Biochemist: A histidine on one of the target's helices touches both chains of our antibody Fv. The target is a GIY-YIG domain-containing protein from Candidatus Kuenenbacteria, possibly just one domain of it.

Target sequence: MSYKVYLLKSELDNTYYIGYTGDIENRLEYHNNGKVKYTSKKKPWRLIGYEEYNKENEARWREYTLKHNANEHYKFIKKVAKI

Starting Fv: VH: EVKLHQSGAELVNPGASVKISCKAPGYFFDSLTTEWVKQRPGHGLEWIGEIDPGEGKTNYNEKFKDKATFTADTSSNTAYMQLSSLTSDDSAVYYCAKGIDAYWGQGTTVTVSS VL: DIELTQSPSSMYASLGERVTITCKASQDVSSYLNWFQQKPGKSPKTLIYHSNKLADGVPSRFSGSGSGQDYSLIISSLEFEDMGIYYCLQDYDGVMTFGGGTKLELK

Here is the predicted structure of the unmutated complex.
């Protein structure tokens, strides 16, 4: 099974959110049902795209990097949103 | 160029609290961790800790966990650090950063007086 | 915590000189090592991230190298505007630590 490091965009104010999951459809629904405290205020969210990884620890480490490294963060957004 | 804007300088009494703000452009505020850094003259840079504004998760340097409290307001794209029970050792310049590798605020000077 | 030891703590160098500043970590940080420049009265500015990647807008005379525990910042030809304090930072393991700094002064 694959793990996805994904990019969401708020339809409310166009902000981005990054996460990882083994089940993207279920995770997107979780955000849009208001189950994540900080994302609930900016729902609904749209899936923009993702990177795939075979191992959960690879996806987790990539998500950590994208949340802590602004240069990698920006490259990821450009790549995934094709901008 | 991305710029972080911090609140202005503070002159405060010992034992008081201050709250420093750090405002970022909205399009990446929720997806990058906000870092907080202390700089005293002659002491270099110290990492205070971080907040993930998208999930509200905090991670504190143990030296500062009883000193600093992080919050974030995603509707205003602003992160906050509250410093409590101020002493002269807390007189410093405090920086916020989004991604420790790229985006820094201009710094906020806190001076604790008698 | 991972300790970072910078060398030298201060130095003088001439315009055009090649300058090397080192940062030794107490354990392997797997290239999660960053370099910053701070000029008097200014906030830190990122020069190098992930050991050897040049940050946007940073002159190409700056470069980084190293792996494991041993890292270097290199200025190939020193310019007047390069005066300041240089710091390394590791972000390998959730608790970030800075080196003690290297003060670079022009002769």

Structural biologist: That is His68. Numbering is sequential along each chain, with H: for heavy, L: for light and no prefix for the target. The site spans the helical region from Trp61 to Lys75, the strand around Tyr16, and Tyr38 and Lys42. Every structure and verdict on binding here is computed, not measured.

Biochemist: With the starting design as the reference, what do H:Y27I, H:S31I, H:L32F and L:G94W do?

Structural biologist: The mutant ranks far worse. In CDR-H1, H:Ser31 normally hydrogen-bonds to His73, while H:Leu32 rests against Lys67, Ala70 and His73. Isoleucine cannot make that bond and phenylalanine needs more room, but without a reliable pose the cause stays open.

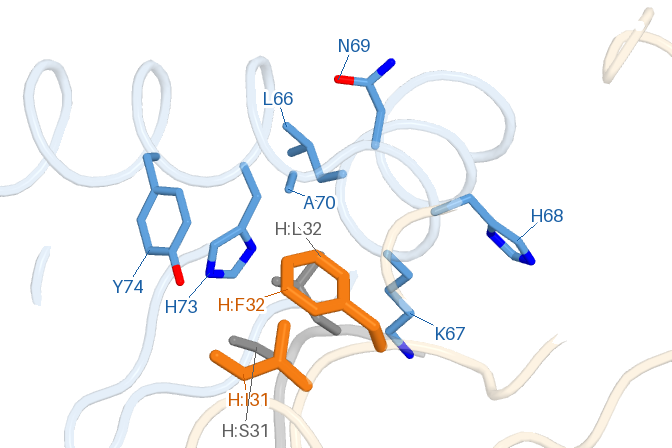
H:L32F and H:S31I near Lys67, Ala70 and His73, with old side chains gray, new ones orange and target residues blue. Each close-up shows one of several predicted models, with close polar atoms joined by dashes; a bond that most other predictions lack is treated as absent in the text.

Biochemist: What about H:D30N, H:G56Y, H:G99S and H:A102T?

Structural biologist: They are predicted to be deleterious, again with no dependable pose. Asparagine lacks the charge for H:Asp30's salt bridge to Lys42, and the other replacements enlarge residues that only graze the target. Either could matter.

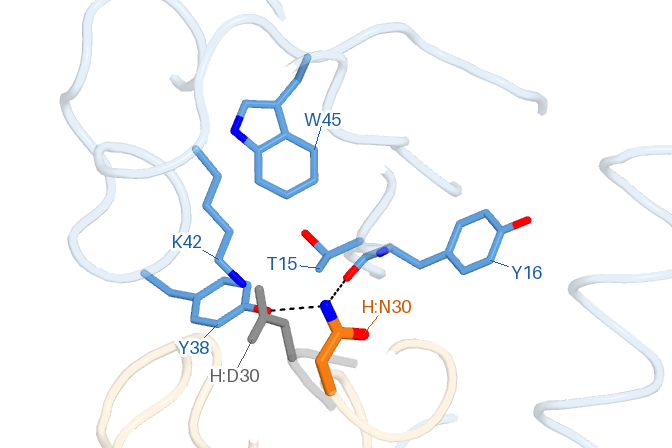
H:D30N near Tyr38 and Lys42.

Biochemist: And H:D52L alone, in CDR-H2?

Structural biologist: The modelled interface improves greatly, and this becomes the reference. Aspartate forms a salt bridge with Lys67, whereas leucine packs against it. H:Leu32 shifts from Lys67 to His68, and H:Glu55 loses its hydrogen bond to Tyr17 but meets Tyr38. I infer that the lysine's hydrocarbon stem suits a nonpolar neighbour, especially with the acids H:Glu50 and H:Glu55 already in this loop.

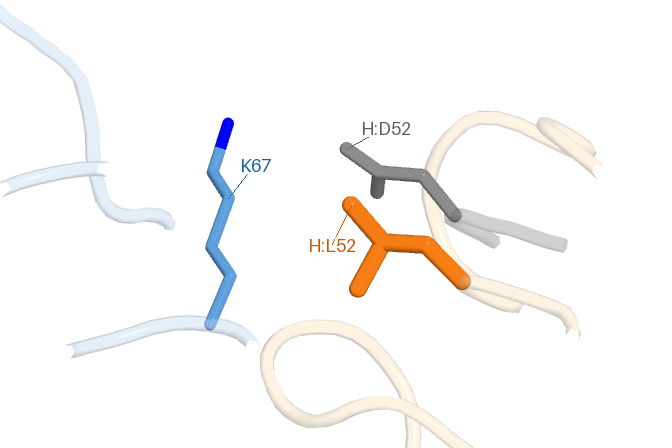
H:D52L beside Lys67.

Biochemist: How does H:L32M with H:D101T fare?

Structural biologist: It is predicted to bind much worse. Methionine keeps Ala70 and His73 but loses His68. In CDR-H3, threonine retains the aspartate's hydrogen bond to the Ala70 backbone, while dropping its contacts with Asn69 and Asn71. I cannot divide the cost between them.

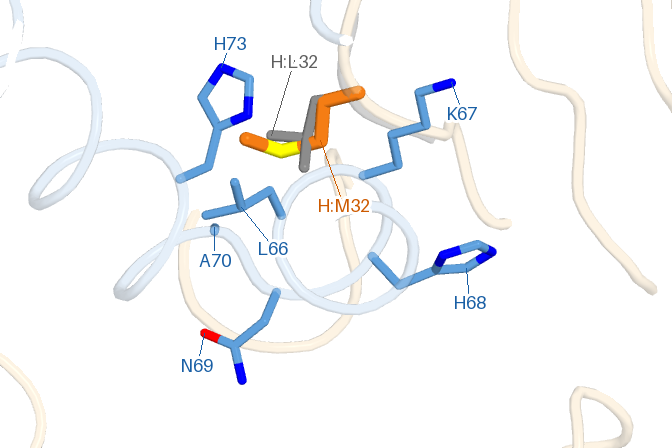
H:L32M near His68, Ala70 and His73.

Biochemist: Take H:Y27N, H:D30R, L:D56Y and L:D91S.

Structural biologist: That mutant is far less likely to bind, by the model. H:Arg30 reaches the Tyr38 backbone, but puts a positive charge beside Lys42 in place of a salt bridge, a plausible penalty. H:Asn27 and L:Ser91 lose faint contacts, and H:Ser31 releases His73. A new backbone hydrogen bond from L:Tyr56 to Asn71 does not compensate.

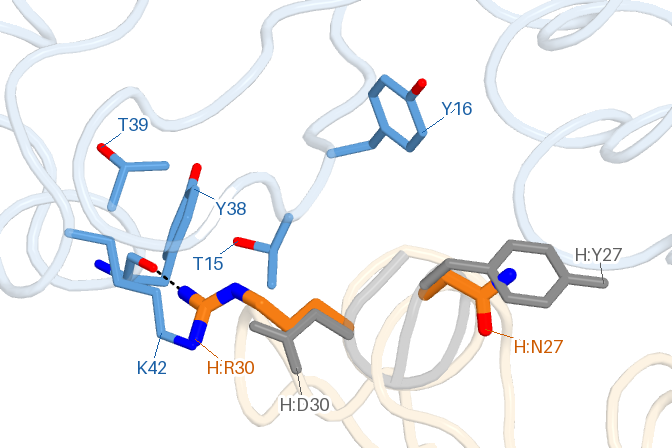
H:D30R and H:Y27N near Tyr16, Tyr38 and Lys42.

Biochemist: What happens with H:K98W, H:D101N, L:Y49H and L:K53N?

Structural biologist: The modelled interface deteriorates sharply. L:Lys53's salt bridge to Glu72 disappears, and histidine, though it bonds to Asn71, misses the tyrosine's contacts with Glu72 and Lys75. H:Asn101 bonds to Asn69 but lets go of Asn71, while H:Trp98 still only brushes Ala70. The weakened hold on this helix may contribute.

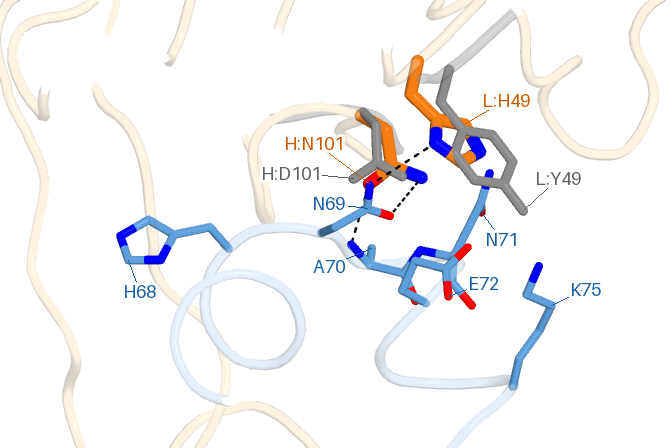
H:D101N and L:Y49H near Asn69, Asn71, Glu72 and Lys75.

Biochemist: And H:Y27P with L:Y49R?

Structural biologist: The pair ranks worse. Proline gains packing and a backbone hydrogen bond with Tyr16. Arginine, however, keeps only Asn71 of the framework tyrosine's partners, and the L:Lys53 bridge to Glu72 breaks. Extra positive charge near Lys75 may be unwelcome, though H:Thr33 and H:Asp101 also lose hydrogen bonds.

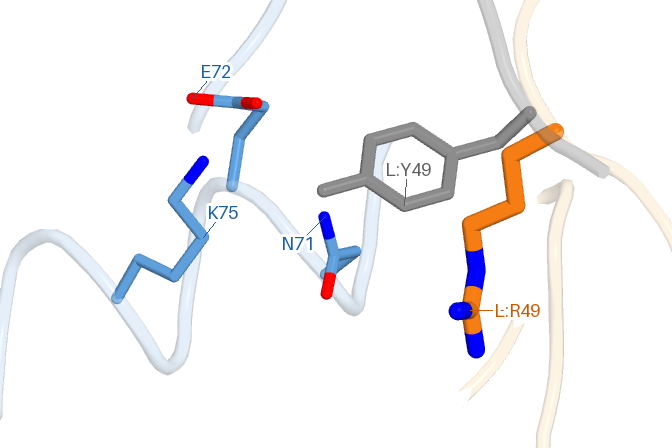
L:Y49R near Asn71, Glu72 and Lys75.

Biochemist: What of H:A102G with L:D93S?

Structural biologist: These are predicted to be beneficial, and both enter the reference. Each residue actually touches less: glycine eases off Ala70, and serine loses a faint contact with Trp61. Their neighbours gain, as H:Asp101 packs against Ala70 and L:Tyr32 hydrogen-bonds to Trp61. Perhaps the loops settle better, though neither replacement is isolated.

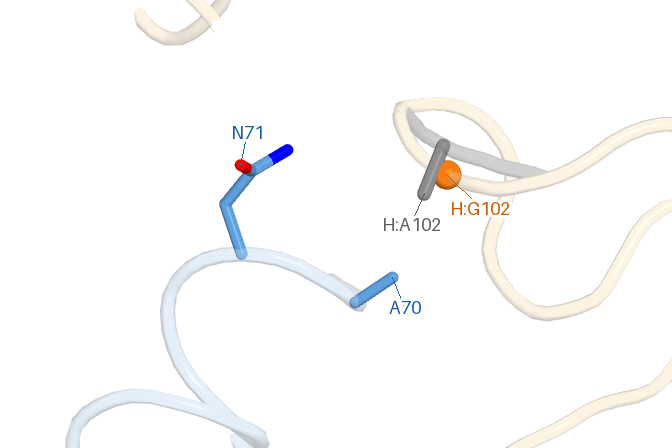
H:A102G near Ala70 and Asn71.

Biochemist: What does H:L32F do by itself?

Structural biologist: It ranks far worse. The ring keeps leucine's partners and adds Leu66, Lys67 and Asn69, but neighbouring H:Ser31 loses its packing on Tyr16 and Ile18 and its bond to His73. The larger side chain probably displaces CDR-H1, so touching more residues need not mean fitting better.

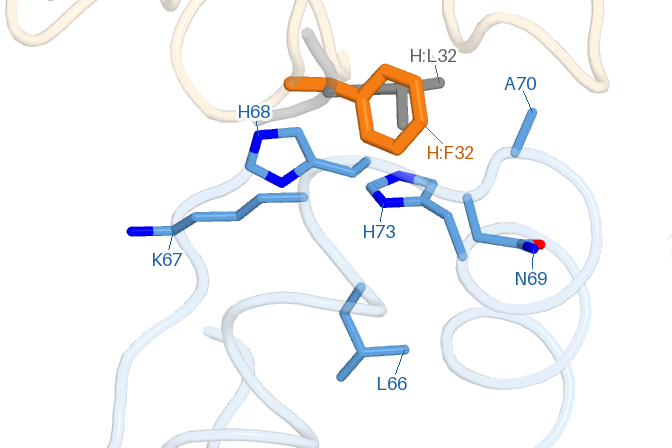
H:L32F among Leu66, Lys67, His68, Ala70 and His73.

Biochemist: How about H:E55V and H:K98M?

Structural biologist: The mutant is predicted to bind worse. In the reference, H:Glu55 now forms the salt bridge with Lys67. Valine keeps the packing on Tyr17 and Tyr38 and adds Thr39, but cannot pair with a charge. The H:Asp30 bridge to Lys42 also goes. Those losses look likelier causes than H:Met98, which hardly meets Ala70.

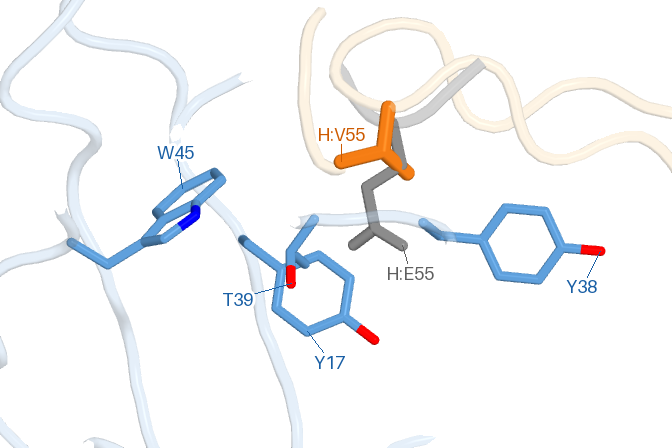
H:E55V near Tyr17, Tyr38 and Thr39, with the old binder laid onto the new pose.

Biochemist: Consider H:L32Y, H:E55L, H:G99L and L:Y32H.

Structural biologist: By the model, binding becomes far less likely, and no trustworthy pose emerges. The mutant puts another ring at H:32, removes Lys67's acidic partner, adds bulk near His68 and Ala70, and alters the residue holding Trp61. Any of these could be responsible.

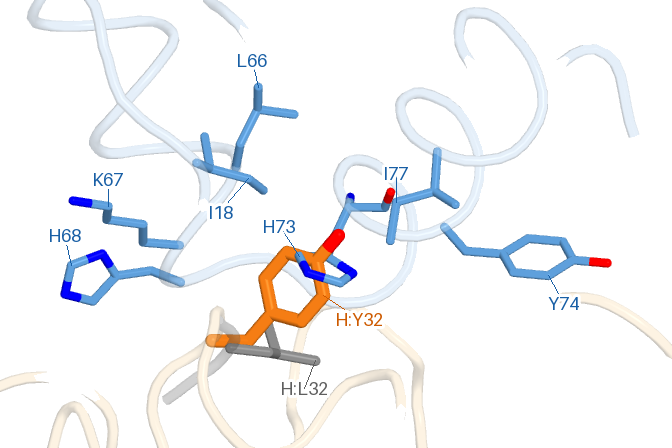
H:L32Y near His68, His73 and Tyr74, with the mutant laid onto the earlier design's pose.

Biochemist: And H:F28H, H:L52G, H:K98R and L:Y32W?

Structural biologist: Together they are predicted to be strongly deleterious. Glycine abandons leucine's packing on Lys67, and the H:Glu55 bridge vanishes too. L:Trp32 still lies against Trp61 but lacks the tyrosine's hydrogen bond. H:His28 and H:Arg98 remain marginal. Uncovering Lys67 is a plausible cause, though not an isolated one.

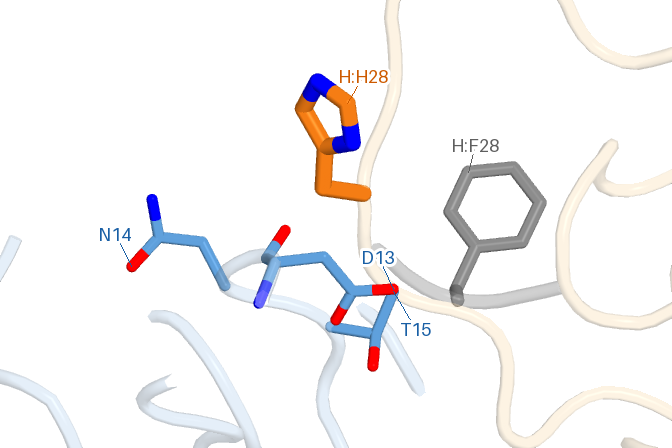
H:F28H near Asn14 and Thr15, with the old binder laid onto the new pose.

Biochemist: What comes of H:S31D, H:G102F, L:Y49H and L:K53N?

Structural biologist: The modelled interface deteriorates. H:Asp31 trades serine's bond to His73 for a salt bridge with Lys67 and a bond to the Ile18 backbone. Meanwhile H:Phe102 finds no stable partner, and the light-chain replacements give up Asn71 and Glu72, which may outweigh the new bridge.

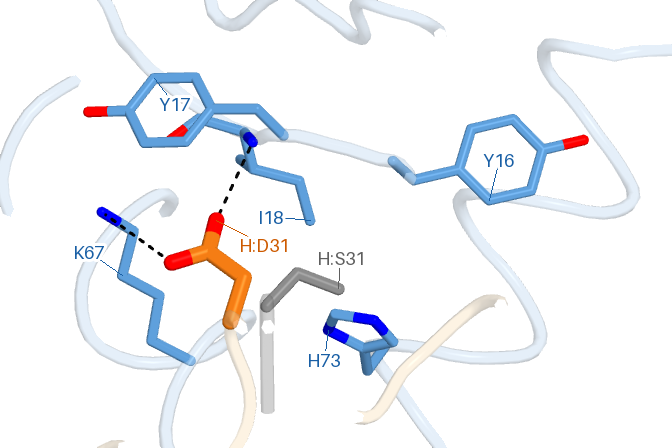
H:S31D near Ile18, Lys67 and His73.

Biochemist: Does L:G94R, in CDR-L3, change anything?

Structural biologist: It is predicted to be neutral, so the reference stands. Neither glycine nor arginine holds a lasting contact with the target, which presumably leaves room for the longer side chain.

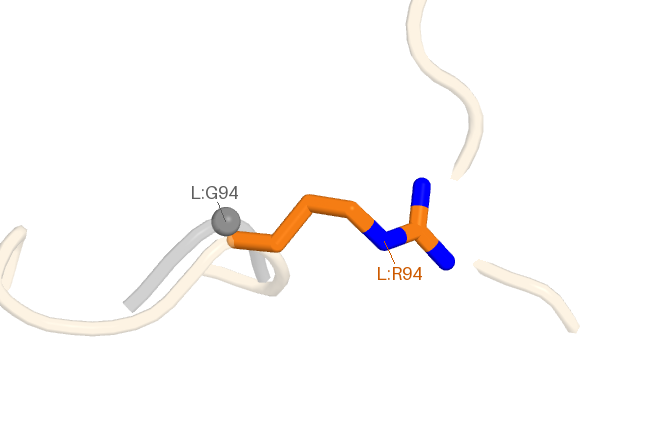
L:G94R, with no target residue close enough to draw.

Biochemist: And H:L32Y with H:G102F?

Structural biologist: That combination ranks far worse and yields no convincing pose. The earlier mutant containing H:G102F still docks, so I suspect the tyrosine, which may overfill leucine's place by His68, Ala70 and His73.

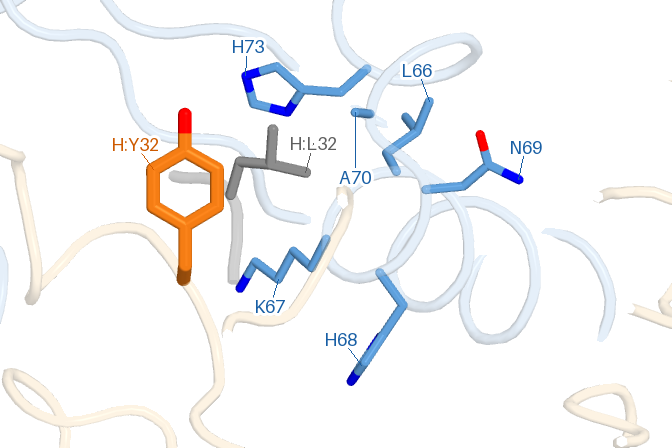
H:L32Y near His68, Ala70 and His73.

Biochemist: What about H:G99N with H:G102I?

Structural biologist: The mutant is predicted to bind much worse, and the model cannot place it reliably. Both glycines skim Ala70, and H:Gly99 also His68. CDR-H3 may need their small size or backbone freedom.

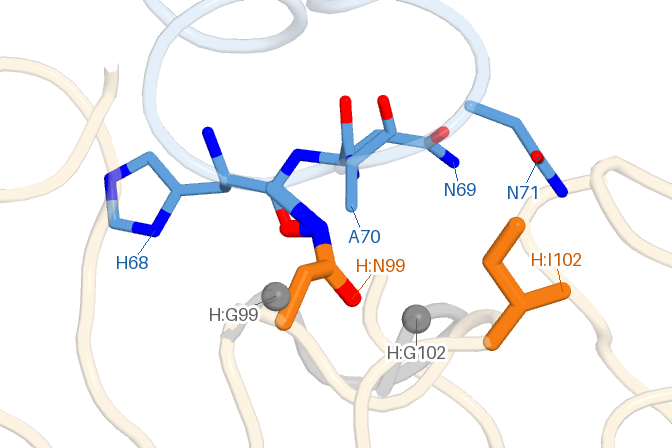
H:G99N and H:G102I near His68, Ala70 and Asn71.

Biochemist: How does L:M96L do?

Structural biologist: It ranks about the same and is not adopted. Methionine touches His68 in the starting design but has no consistent contact in the reference, and leucine makes none either.

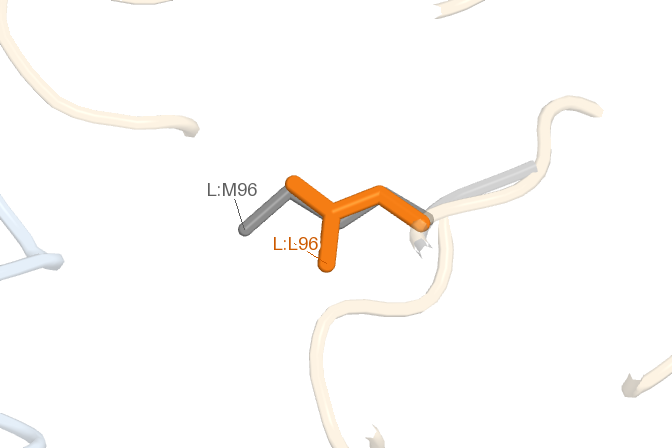
L:M96L, with no target residue close enough to draw.

Biochemist: And H:I100V, H:D101A, L:G94R and L:M96L together?

Structural biologist: The mutant is predicted to bind better and becomes the reference. Where isoleucine only brushes His68, valine packs against it and forms backbone hydrogen bonds with His68 and Ala70. Alanine sheds the aspartate's side-chain bonds but keeps a backbone bond to Asn71. H:Phe28 and H:Tyr103 reach Tyr74, although H:Ser31 releases His73. Since the light-chain replacements are individually neutral, I suspect the smaller heavy-chain pair lets CDR-H3 sit closer, but I cannot credit either alone.

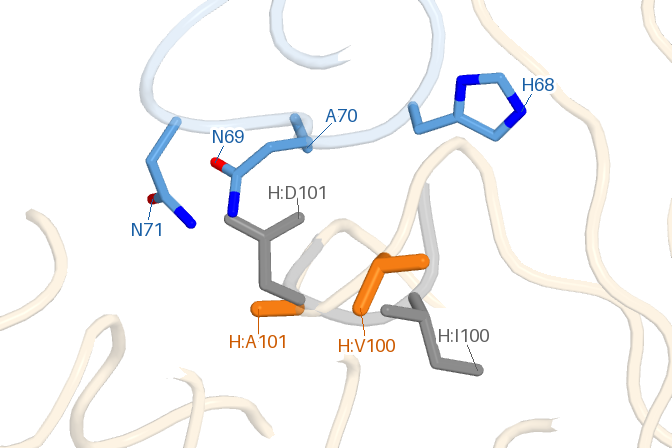
H:D101A and H:I100V near His68, Asn69, Ala70 and Asn71.

Biochemist: Which design is best overall?

Structural biologist: That one, which ranks far better than the start and has a confidently predicted interface. It carries H:D52L, H:I100V, H:D101A, H:A102G, L:D93S, L:G94R and L:M96L.

Final Fv: VH: EVKLHQSGAELVNPGASVKISCKAPGYFFDSLTTEWVKQRPGHGLEWIGEILPGEGKTNYNEKFKDKATFTADTSSNTAYMQLSSLTSDDSAVYYCAKGVAGYWGQGTTVTVSS VL: DIELTQSPSSMYASLGERVTITCKASQDVSSYLNWFQQKPGKSPKTLIYHSNKLADGVPSRFSGSGSGQDYSLIISSLEFEDMGIYYCLQDYSRVLTFGGGTKLELK

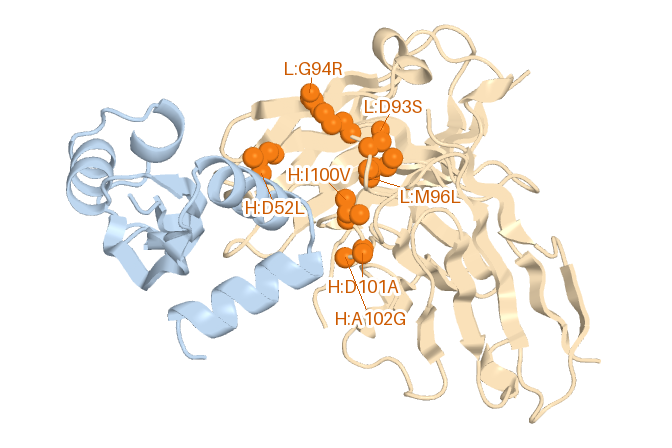
The final complex, with the target pale blue, the binder pale orange and side chains that differ from the start as orange spheres.

Biochemist: So what does this target want from a binder?

Structural biologist: The predictions favor a close fit from Lys67 to Tyr74. The clearest evidence is for leucine at H:52 against Lys67, and leucine over phenylalanine at H:32. They also favor a compact CDR-H3, with glycines at H:99 and H:102 flanking valine and alanine, whose backbones bond to the target. H:Thr33 and H:Glu50 hold His68 throughout the change from starting to final design.

Evidence from combined replacements supports acids at H:30 and H:55 for Lys42 and Lys67, lysine at L:53 for Glu72, and tyrosines at L:32 and L:49 for Trp61 and Asn71. L:94 and L:96 appear more forgiving. What the predictions disfavor is an aromatic ring at H:32, bulk at the CDR-H3 glycines, and positive charge facing Lys42.